# Reshaping an Antibody Surface Against MYB: A Case Study in Molecular Recognition

The target is the MYB transcription factor from malvids, shown here as a sequence that may be only one domain of it.

Target sequence: MGAPKQKWTQEEESALKSGVIKHGPGKWRTILKDPEFSGVLYLRSNVDLKDKWRNMSVMANGWGSREKSRKCGCDLWTPSFF

Starting antibody, as its VH and VL domains, each numbered sequentially from its own first residue: VH: QVQLQESGPGLVAPSQSLSITCTVSGFSFKYPVDNWVRQPPGKGLEWLGMIAYDGSTYYNSALKSRLSISKDNSKSQVFLKMNSLHTDDTARYYCARPVSMSLMYWGQGTTLTVSS VL: DIVLTQSPASLSASVGETVTITCRASGNIDENLAWYQQKQGKSPQLLVYYADELQDGVPSRFSGSGSGTQYSLKINSLQPDDFGSYYCQHSYSPPWTFGGGTKLEIK

Structure prediction before any mutation:
Amino acid sequence: MGAPKQKWTQEEESALKSGVIKHGPGKWRTILKDPEFSGVLYLRSNVDLKDKWRNMSVMANGWGSREKSRKCGCDLWTPSFF
Amino acid sequence: QVQLQESGPGLVAPSQSLSITCTVSGFSFKYPVDNWVRQPPGKGLEWLGMIAYDGSTYYNSALKSRLSISKDNSKSQVFLKMNSLHTDDTARYYCARPVSMSLMYWGQGTTLTVSS
Amino acid sequence: DIVLTQSPASLSASVGETVTITCRASGNIDENLAWYQQKQGKSPQLLVYYADELQDGVPSRFSGSGSGTQYSLKINSLQPDDFGSYYCQHSYSPPWTFGGGTKLEIK
């Protein structure tokens, strides 16, 4: 098992968001190859980008609250990053 | 095109310190990350460490107590310092710059001989 | 630290043969593996990154594969120019360790 991954910095999160805007979600290797982002994301793998993007989308959607809100008849889902 | 060139002392006595400079020219990366790698004569490649765009450093675990990597962005230079040299530190020393975390650009390397 | 074990340590083959070099990691590296070629007296050159993506300009007779802890470099239709040493390296997390290398000799 390698060393634990460090927490995501604001610069890394911004680079991921900008990379997704430029190349599209799911294009993790393409984002990492782009010199605009590769240096900021130098500790991150394609899996790390995928997982971080999923977690950012889940938090933006209120995923846990949304599931319980459906049972009460309210359902609001909006990614706050886009 | 990116070019990296190492320069160092060539010959150093045991117990002394090594200082090697990597000068980077050509294409300018927005967030440069630079690595040091060495290769003893007739042997394999050994990763020594890296310095990221923000000054963060990471080192080979076995050599960490003897290594220091620093940089001067205004001169496009990266520095490797290694203390308490032994004869088995004799090697060719490379600087290298990654793209997508793979070492895309390499200098030609500079040879260090540790001998009395 | 993740240790990479390369095999074989040396290999002799004839022009036109197909050879395979393996790299085993002591822990999962999620395809964060690169292959380098080094000819005698020269700096290493990147061949493959992300386990299976060929660097621009590398002949298509080279291919990488693998996942988890097991990775391979395959050279089809071996050419005289392929003589040299080959190294794997992971970039999953620092330290970015190298495998021990494989020396490929052309008969």

The structures and the changes in binding described below were all computed; none was measured.

## Trial 1: VH Y53→E / VL Y92→K

With VH Y53→E/VL Y92→K made together in the starting antibody, binding to the target was predicted to be poorer. VH Y53 lies in CDR-H2. In the parent sequence it hydrogen-bonded to the target's E11 and lay against E11, G39, V40 and Y42. VL Y92, in CDR-L3, made only slight contact with the target's K5. The model could not place either new side chain reliably. Glutamate probably suited the first site badly, since it swaps a broad aromatic ring for a negative charge beside the target's own acidic E11. Lysine would bring a positive charge towards K5, but the pair was tested together, so the blame cannot be divided. The parent sequence stayed as it was.

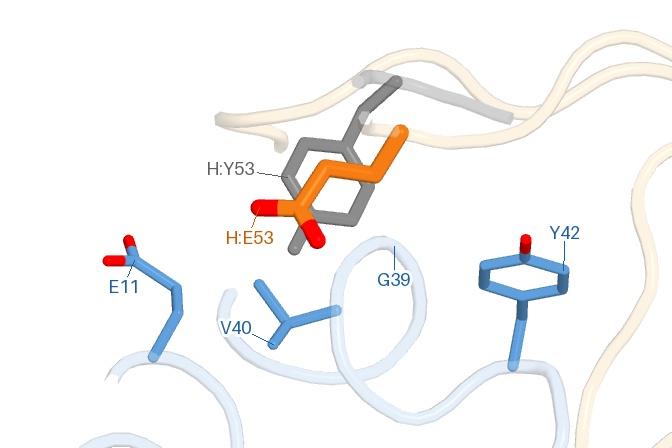
Close-up of VH Y53→E, with the old side chain in gray, the new one in orange and the target's E11, G39, V40 and Y42 in blue. Only one of the repeated predictions is pictured each time, with dashes for its possible hydrogen bonds; the text follows the consensus of the predictions, so the two can differ.

## Trial 2: VH S56→R / VH S100→N

As far as binding the target goes, VH S56→R/VH S100→N was predicted to be detrimental. VH S56, in CDR-H2, had made only glancing contact with the target's Y42. VH S100, in CDR-H3, did more: its side chain hydrogen-bonded to the backbone of the target's L32 and K33, and it rested against L32. Neither replacement could be placed with confidence. Arginine is long and charged where serine was small, and asparagine, though still polar, is larger than serine and may not have kept the same hydrogen bonds. Which change mattered more is unknown. Neither was carried forward.

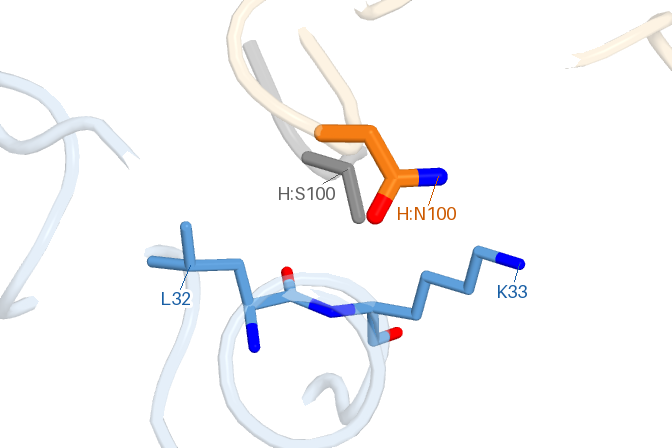
Close-up of VH S100→N beside the target's L32 and K33.

## Trial 3: VH A52→W / VL E53→K

For the VH A52→W/VL E53→K variant, the predicted strength of binding shrank. VH A52, in CDR-H2, was a small side chain set against the target's Y42. VL E53, in CDR-L2, formed a salt bridge with the target's R29 and also lay against it. No trustworthy position emerged for either new residue. Lysine at VL 53 would replace an attraction to R29 with a repulsion, while tryptophan at VH 52 is far bulkier than alanine. Either could plausibly have done harm, and this trial does not separate them. The parent sequence was kept.

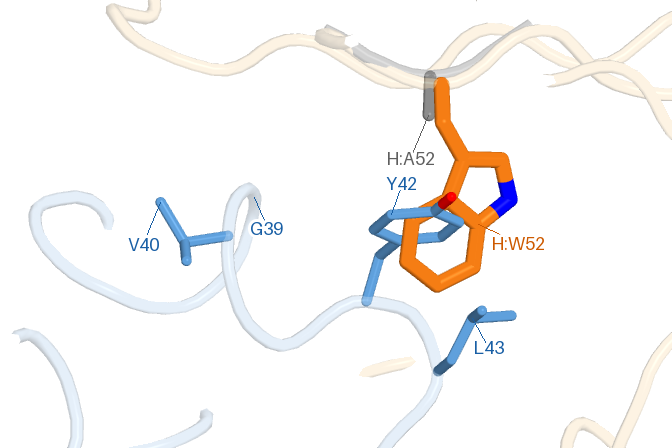
Close-up of VH A52→W, laid onto the earlier design's pose, with the target's G39, V40, Y42 and L43.

## Trial 4: VH A52→L

If VH A52→L was made, binding to the target was likely, by the model's estimate, to be poorer. This change stood alone, so the result belongs to position 52. The alanine had touched the target's Y42, and the leucine could not be placed confidently. Leucine is as apolar as the site could ask for, so greasiness was probably not the difficulty. Size is the likelier one, as there may be little room beside Y42 for more than a methyl group. Alanine stayed in the parent sequence.

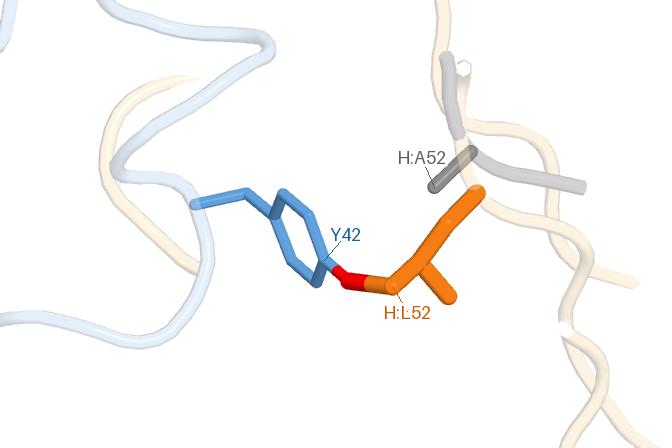
Close-up of VH A52→L facing the target's Y42.

## Trial 5: VH Y53→E

As far as binding the target goes, VH Y53→E on its own was predicted to be detrimental. Here the first trial's CDR-H2 change was isolated from its VL partner. The tyrosine's hydrogen bond to the target's E11, and its packing against E11, G39, V40 and Y42, were again at stake, and the glutamate again had no dependable placement. The change was therefore unfavorable without any help from VL K92. Lost aromatic surface and a second negative charge near E11 are the probable reasons. VH Y53 remained.

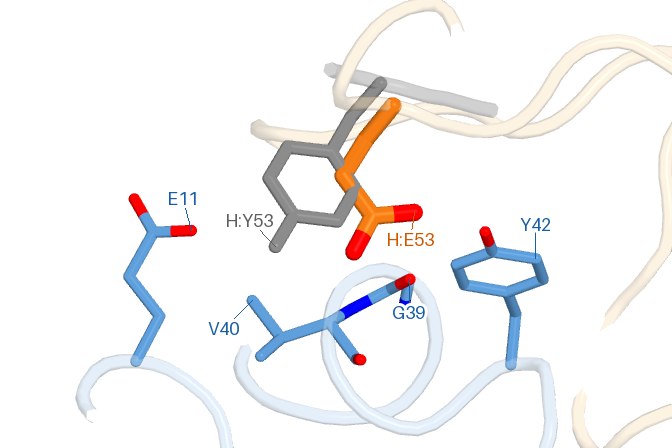
Close-up of VH Y53→E alone, laid onto the earlier design's pose, with the target's E11, G39, V40 and Y42.

## Trial 6: VL Y92→R

For the VL Y92→R variant, the predicted strength of binding grew. In the parent sequence this CDR-L3 tyrosine had little more than a brush with the target's K5. The arginine formed a salt bridge with the target's D48, although it also sat close to the like-charged K5. The attraction to D48 probably outweighed the repulsion from K5. Elsewhere, the backbone of VL Y50 gained a hydrogen bond to R29, while VH M101 lost its contact with L43. VL R92 was carried forward into the parent sequence.

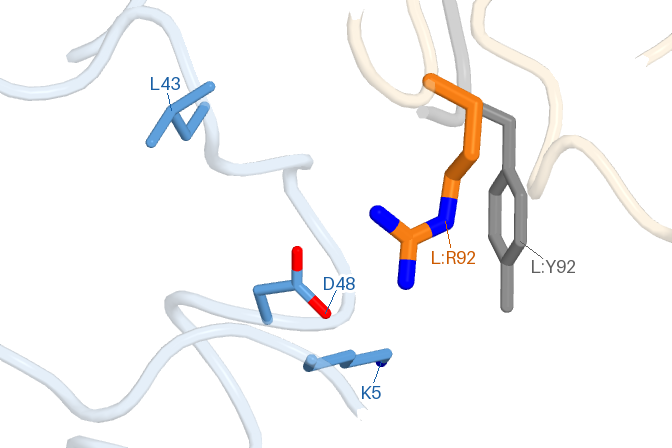
Close-up of VL Y92→R among the target's K5, L43 and D48.

## Trial 7: VH S100→I / VL N32→L

If VH S100→I/VL N32→L was made, binding to the target was likely, on the model's reckoning, to be better. VH S100 had hydrogen-bonded to the backbone of the target's L32 and K33, and had lain against K33. Isoleucine gave up the side chain's hydrogen bonding and instead packed on R29, L32 and K33. VL N32, in CDR-L1, had rested on the target's S45, and its leucine replacement only grazed that residue.

Other contacts moved as well. VH M101 gained packing on L43 and S45, while VL E31 lost a salt bridge with R29. A broader apolar surface at VH 100 may have been worth more than serine's hydrogen bonds, but the two changes were never tested apart. Both joined the parent sequence.

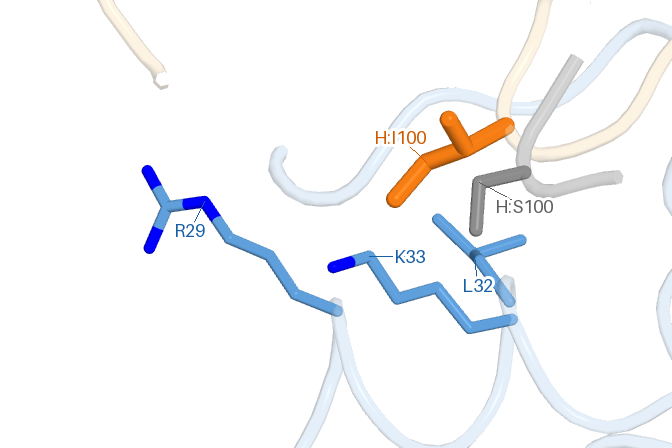
Close-up of VH S100→I with the target's R29, L32 and K33.

## Trial 8: VH M101→W

As far as binding the target goes, VH M101→W was predicted to be strongly detrimental. The methionine, in CDR-H3, packed on the target's L43, R44 and S45. The tryptophan had no reliable placement. Both side chains are largely apolar, so polarity is an unlikely cause. Tryptophan is bulkier and more rigid, and may not have been able to settle where the slim, flexible methionine did. VH M101 was retained.

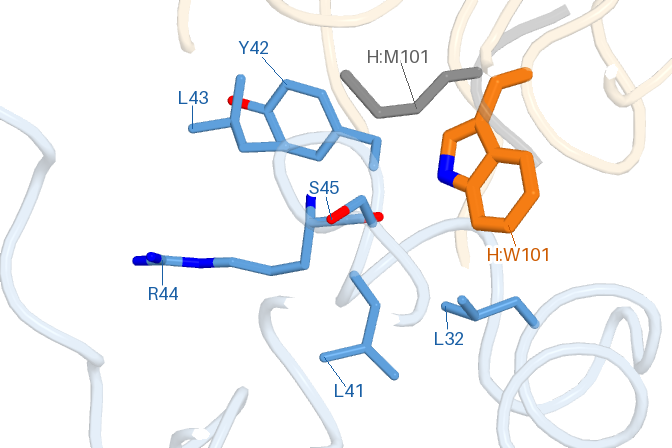
Close-up of VH M101→W near the target's L32, L41, Y42, L43, R44 and S45.

## Trial 9: VH F29→Q / VL E53→A

For the VH F29→Q/VL E53→A variant, the predicted strength of binding grew. VH F29, in CDR-H1, had packed on the target's P35. Glutamine kept that contact and added a hydrogen bond to S38. At VL 53, alanine gave up the salt bridge with R29 and was left with only a faint contact there. VH Y53 regained packing on G39, and VL Y50 gained packing on R29. The new polar contact with S38 is a reasonable explanation for the gain, though the trial cannot show whether losing the glutamate helped, hurt or hardly mattered. Both changes were carried forward.

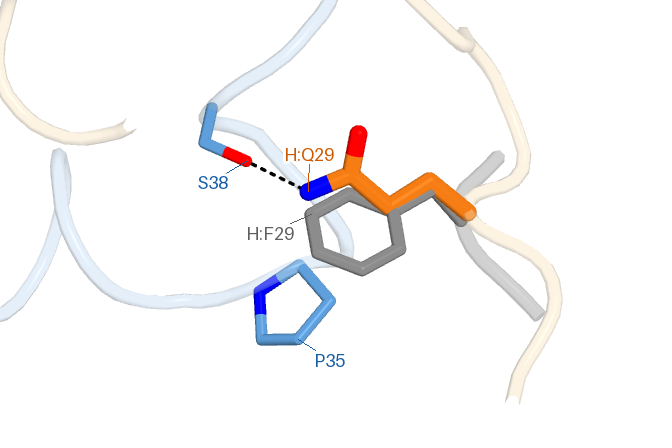
Close-up of VH F29→Q with the target's P35 and S38.

## Trial 10: VH M101→I

If VH M101→I was made, binding to the target was likely, according to the prediction, to be much poorer. Yet isoleucine packed on the same target residues as methionine, L43, R44 and S45, and VL R92 even gained a contact with K5. The contacts therefore do not explain the size of the loss. One tentative reading covers both replacements tried here: isoleucine, like tryptophan, is less flexible than methionine, and this site may favor a side chain that can adapt. Methionine stayed.

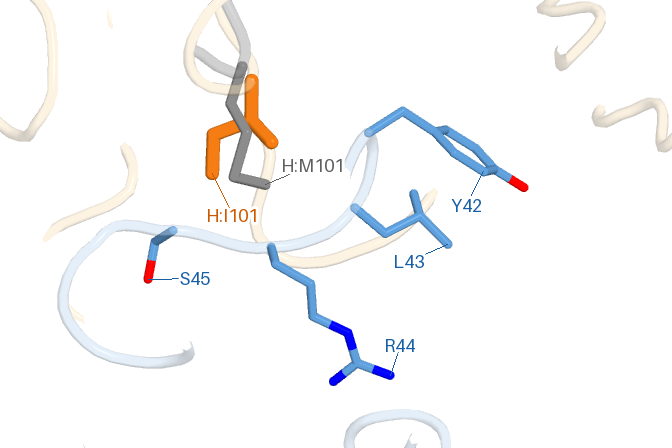
Close-up of VH M101→I with the target's Y42, L43, R44 and S45.

## Trial 11: VH P98→G

As far as binding the target goes, VH P98→G was predicted to be beneficial. Position 98, in CDR-H3, had no steady contact with the target before or after the change, so any effect was indirect. The modelled pose shifted. VH Y53 gained a hydrogen bond to E11, and VH V99 and VH I100 both came to pack on P35. In exchange, V99 left K33, I100 left L32 and M101 left L43. Glycine is much more flexible than proline, which may have let the loop resettle. VH G98 entered the parent sequence.

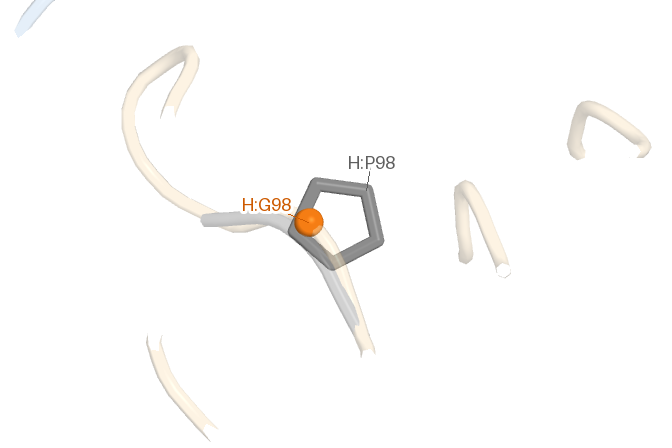
Close-up of VH P98→G, with the old binder laid onto the new pose and no target residue close enough to be drawn.

## Trial 12: VL Y50→T

For the VL Y50→T variant, the predicted strength of binding shrank greatly. The tyrosine, in CDR-L2, packed on the target's R29, L32 and K33, and its backbone hydrogen-bonded to R29. Threonine kept the backbone hydrogen bond but lost all the packing. VH Y53 also lost its packing on E11. The small threonine probably could not replace the tyrosine's broad aromatic surface. VL Y50 was kept.

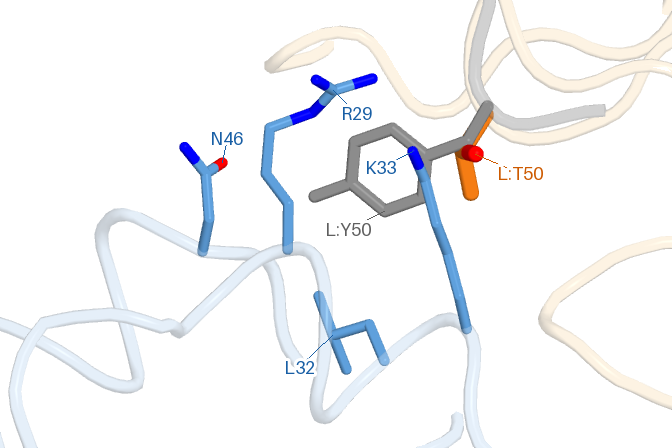
Close-up of VL Y50→T with the target's R29, L32, K33 and N46.

## Trial 13: VH Y58→F / VH V99→Q

If VH Y58→F/VH V99→Q was made, binding to the target was likely, as modelled, to be much poorer. VH Y58, in CDR-H2, both hydrogen-bonded to the target's Y42 and packed on it. Phenylalanine kept the packing but, lacking the hydroxyl, lost the hydrogen bond. VH V99 packed on P35, and so did its glutamine replacement. The missing hydrogen bond is the clearest visible loss, but a polar side chain at position 99 may also have contributed. The parent sequence was unchanged.

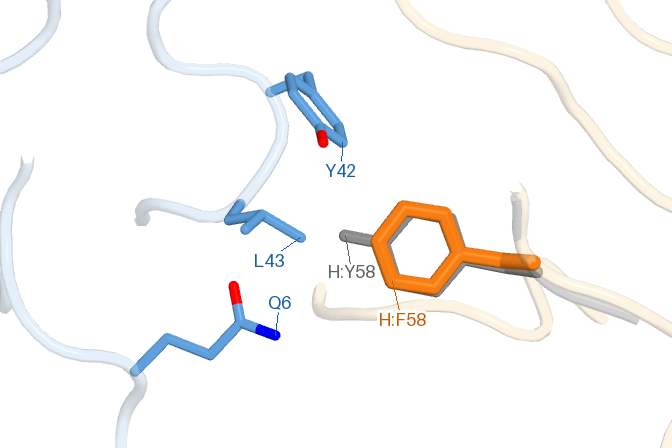
Close-up of VH Y58→F with the target's Q6, Y42 and L43.

## Trial 14: VH S102→A

As far as binding the target goes, VH S102→A was predicted to be roughly neutral. This CDR-H3 residue had no steady contact with the target, either as serine or as alanine. The small change removed a hydroxyl that was not seen to engage the target. VH Y53 lost its packing on E11, apparently with little consequence overall. Serine remained in the parent sequence.

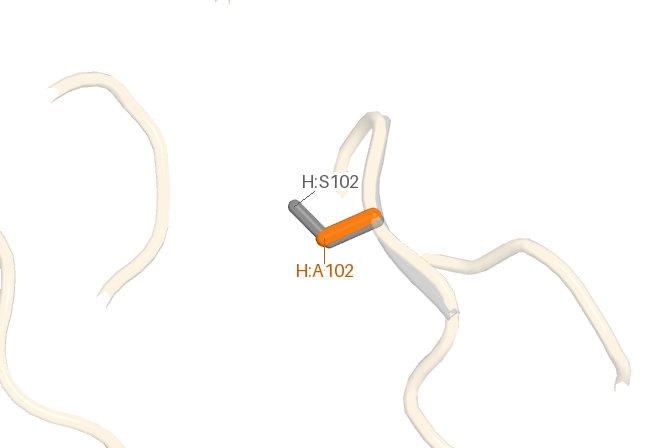
Close-up of VH S102→A, with no target residue close enough to be drawn.

## Trial 15: VH Y58→V

For the VH Y58→V variant, the predicted strength of binding shrank greatly. Valine can supply neither the tyrosine's hydrogen bond to the target's Y42 nor its aromatic ring, and it could not be placed with confidence. This change was made alone, so the loss belongs to position 58. Tyrosine was kept.

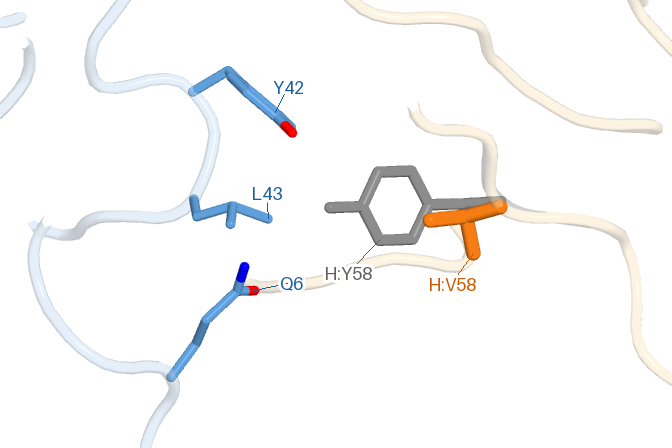
Close-up of VH Y58→V, laid onto the earlier design's pose, with the target's Q6, Y42 and L43.

## The final design

The overall best was the parent sequence as it stood after VH P98→G. It carried VH F29→Q, P98→G and S100→I, and VL N32→L, E53→A and Y92→R. Its binding was predicted to be far better than that of the starting antibody.

Final antibody: VH: QVQLQESGPGLVAPSQSLSITCTVSGFSQKYPVDNWVRQPPGKGLEWLGMIAYDGSTYYNSALKSRLSISKDNSKSQVFLKMNSLHTDDTARYYCARGVIMSLMYWGQGTTLTVSS VL: DIVLTQSPASLSASVGETVTITCRASGNIDELLAWYQQKQGKSPQLLVYYADALQDGVPSRFSGSGSGTQYSLKINSLQPDDFGSYYCQHSRSPPWTFGGGTKLEIK

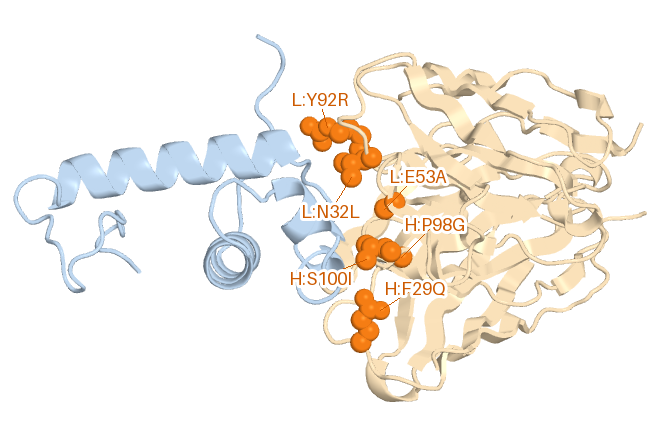
The whole final complex, with the target in pale blue, the binder in pale orange and the side chains that differ from the start as orange spheres.

## What this target wants from a binder

The predictions favor a tyrosine-rich surface around the target's Y42 and its neighbors. VH 53 calls for an aromatic side chain that can also hydrogen-bond to E11, and glutamate should be avoided there. VH 58 favors tyrosine: valine alone was strongly unfavorable, and phenylalanine was too, though it was tested with a second change. VH 52 should stay small, since leucine failed alone and tryptophan failed in a pair.

On the VL side, position 50 wants a broad aromatic surface over R29, L32 and K33. Position 92 favors arginine, which can reach the acidic D48 despite the nearby K5. Lysine there was tried only beside an unfavorable partner, so it remains unjudged.

In CDR-H3, VH 101 favors methionine over tryptophan or isoleucine, for reasons the contacts only partly reveal. Isoleucine at VH 100, glutamine at VH 29, and leucine at VL 32 and alanine at VL 53 all arrived in favorable pairs, so their separate worth is uncertain. Glycine at VH 98 was favored on its own, a reminder that a residue which never touches the target can still influence how its neighbors meet it.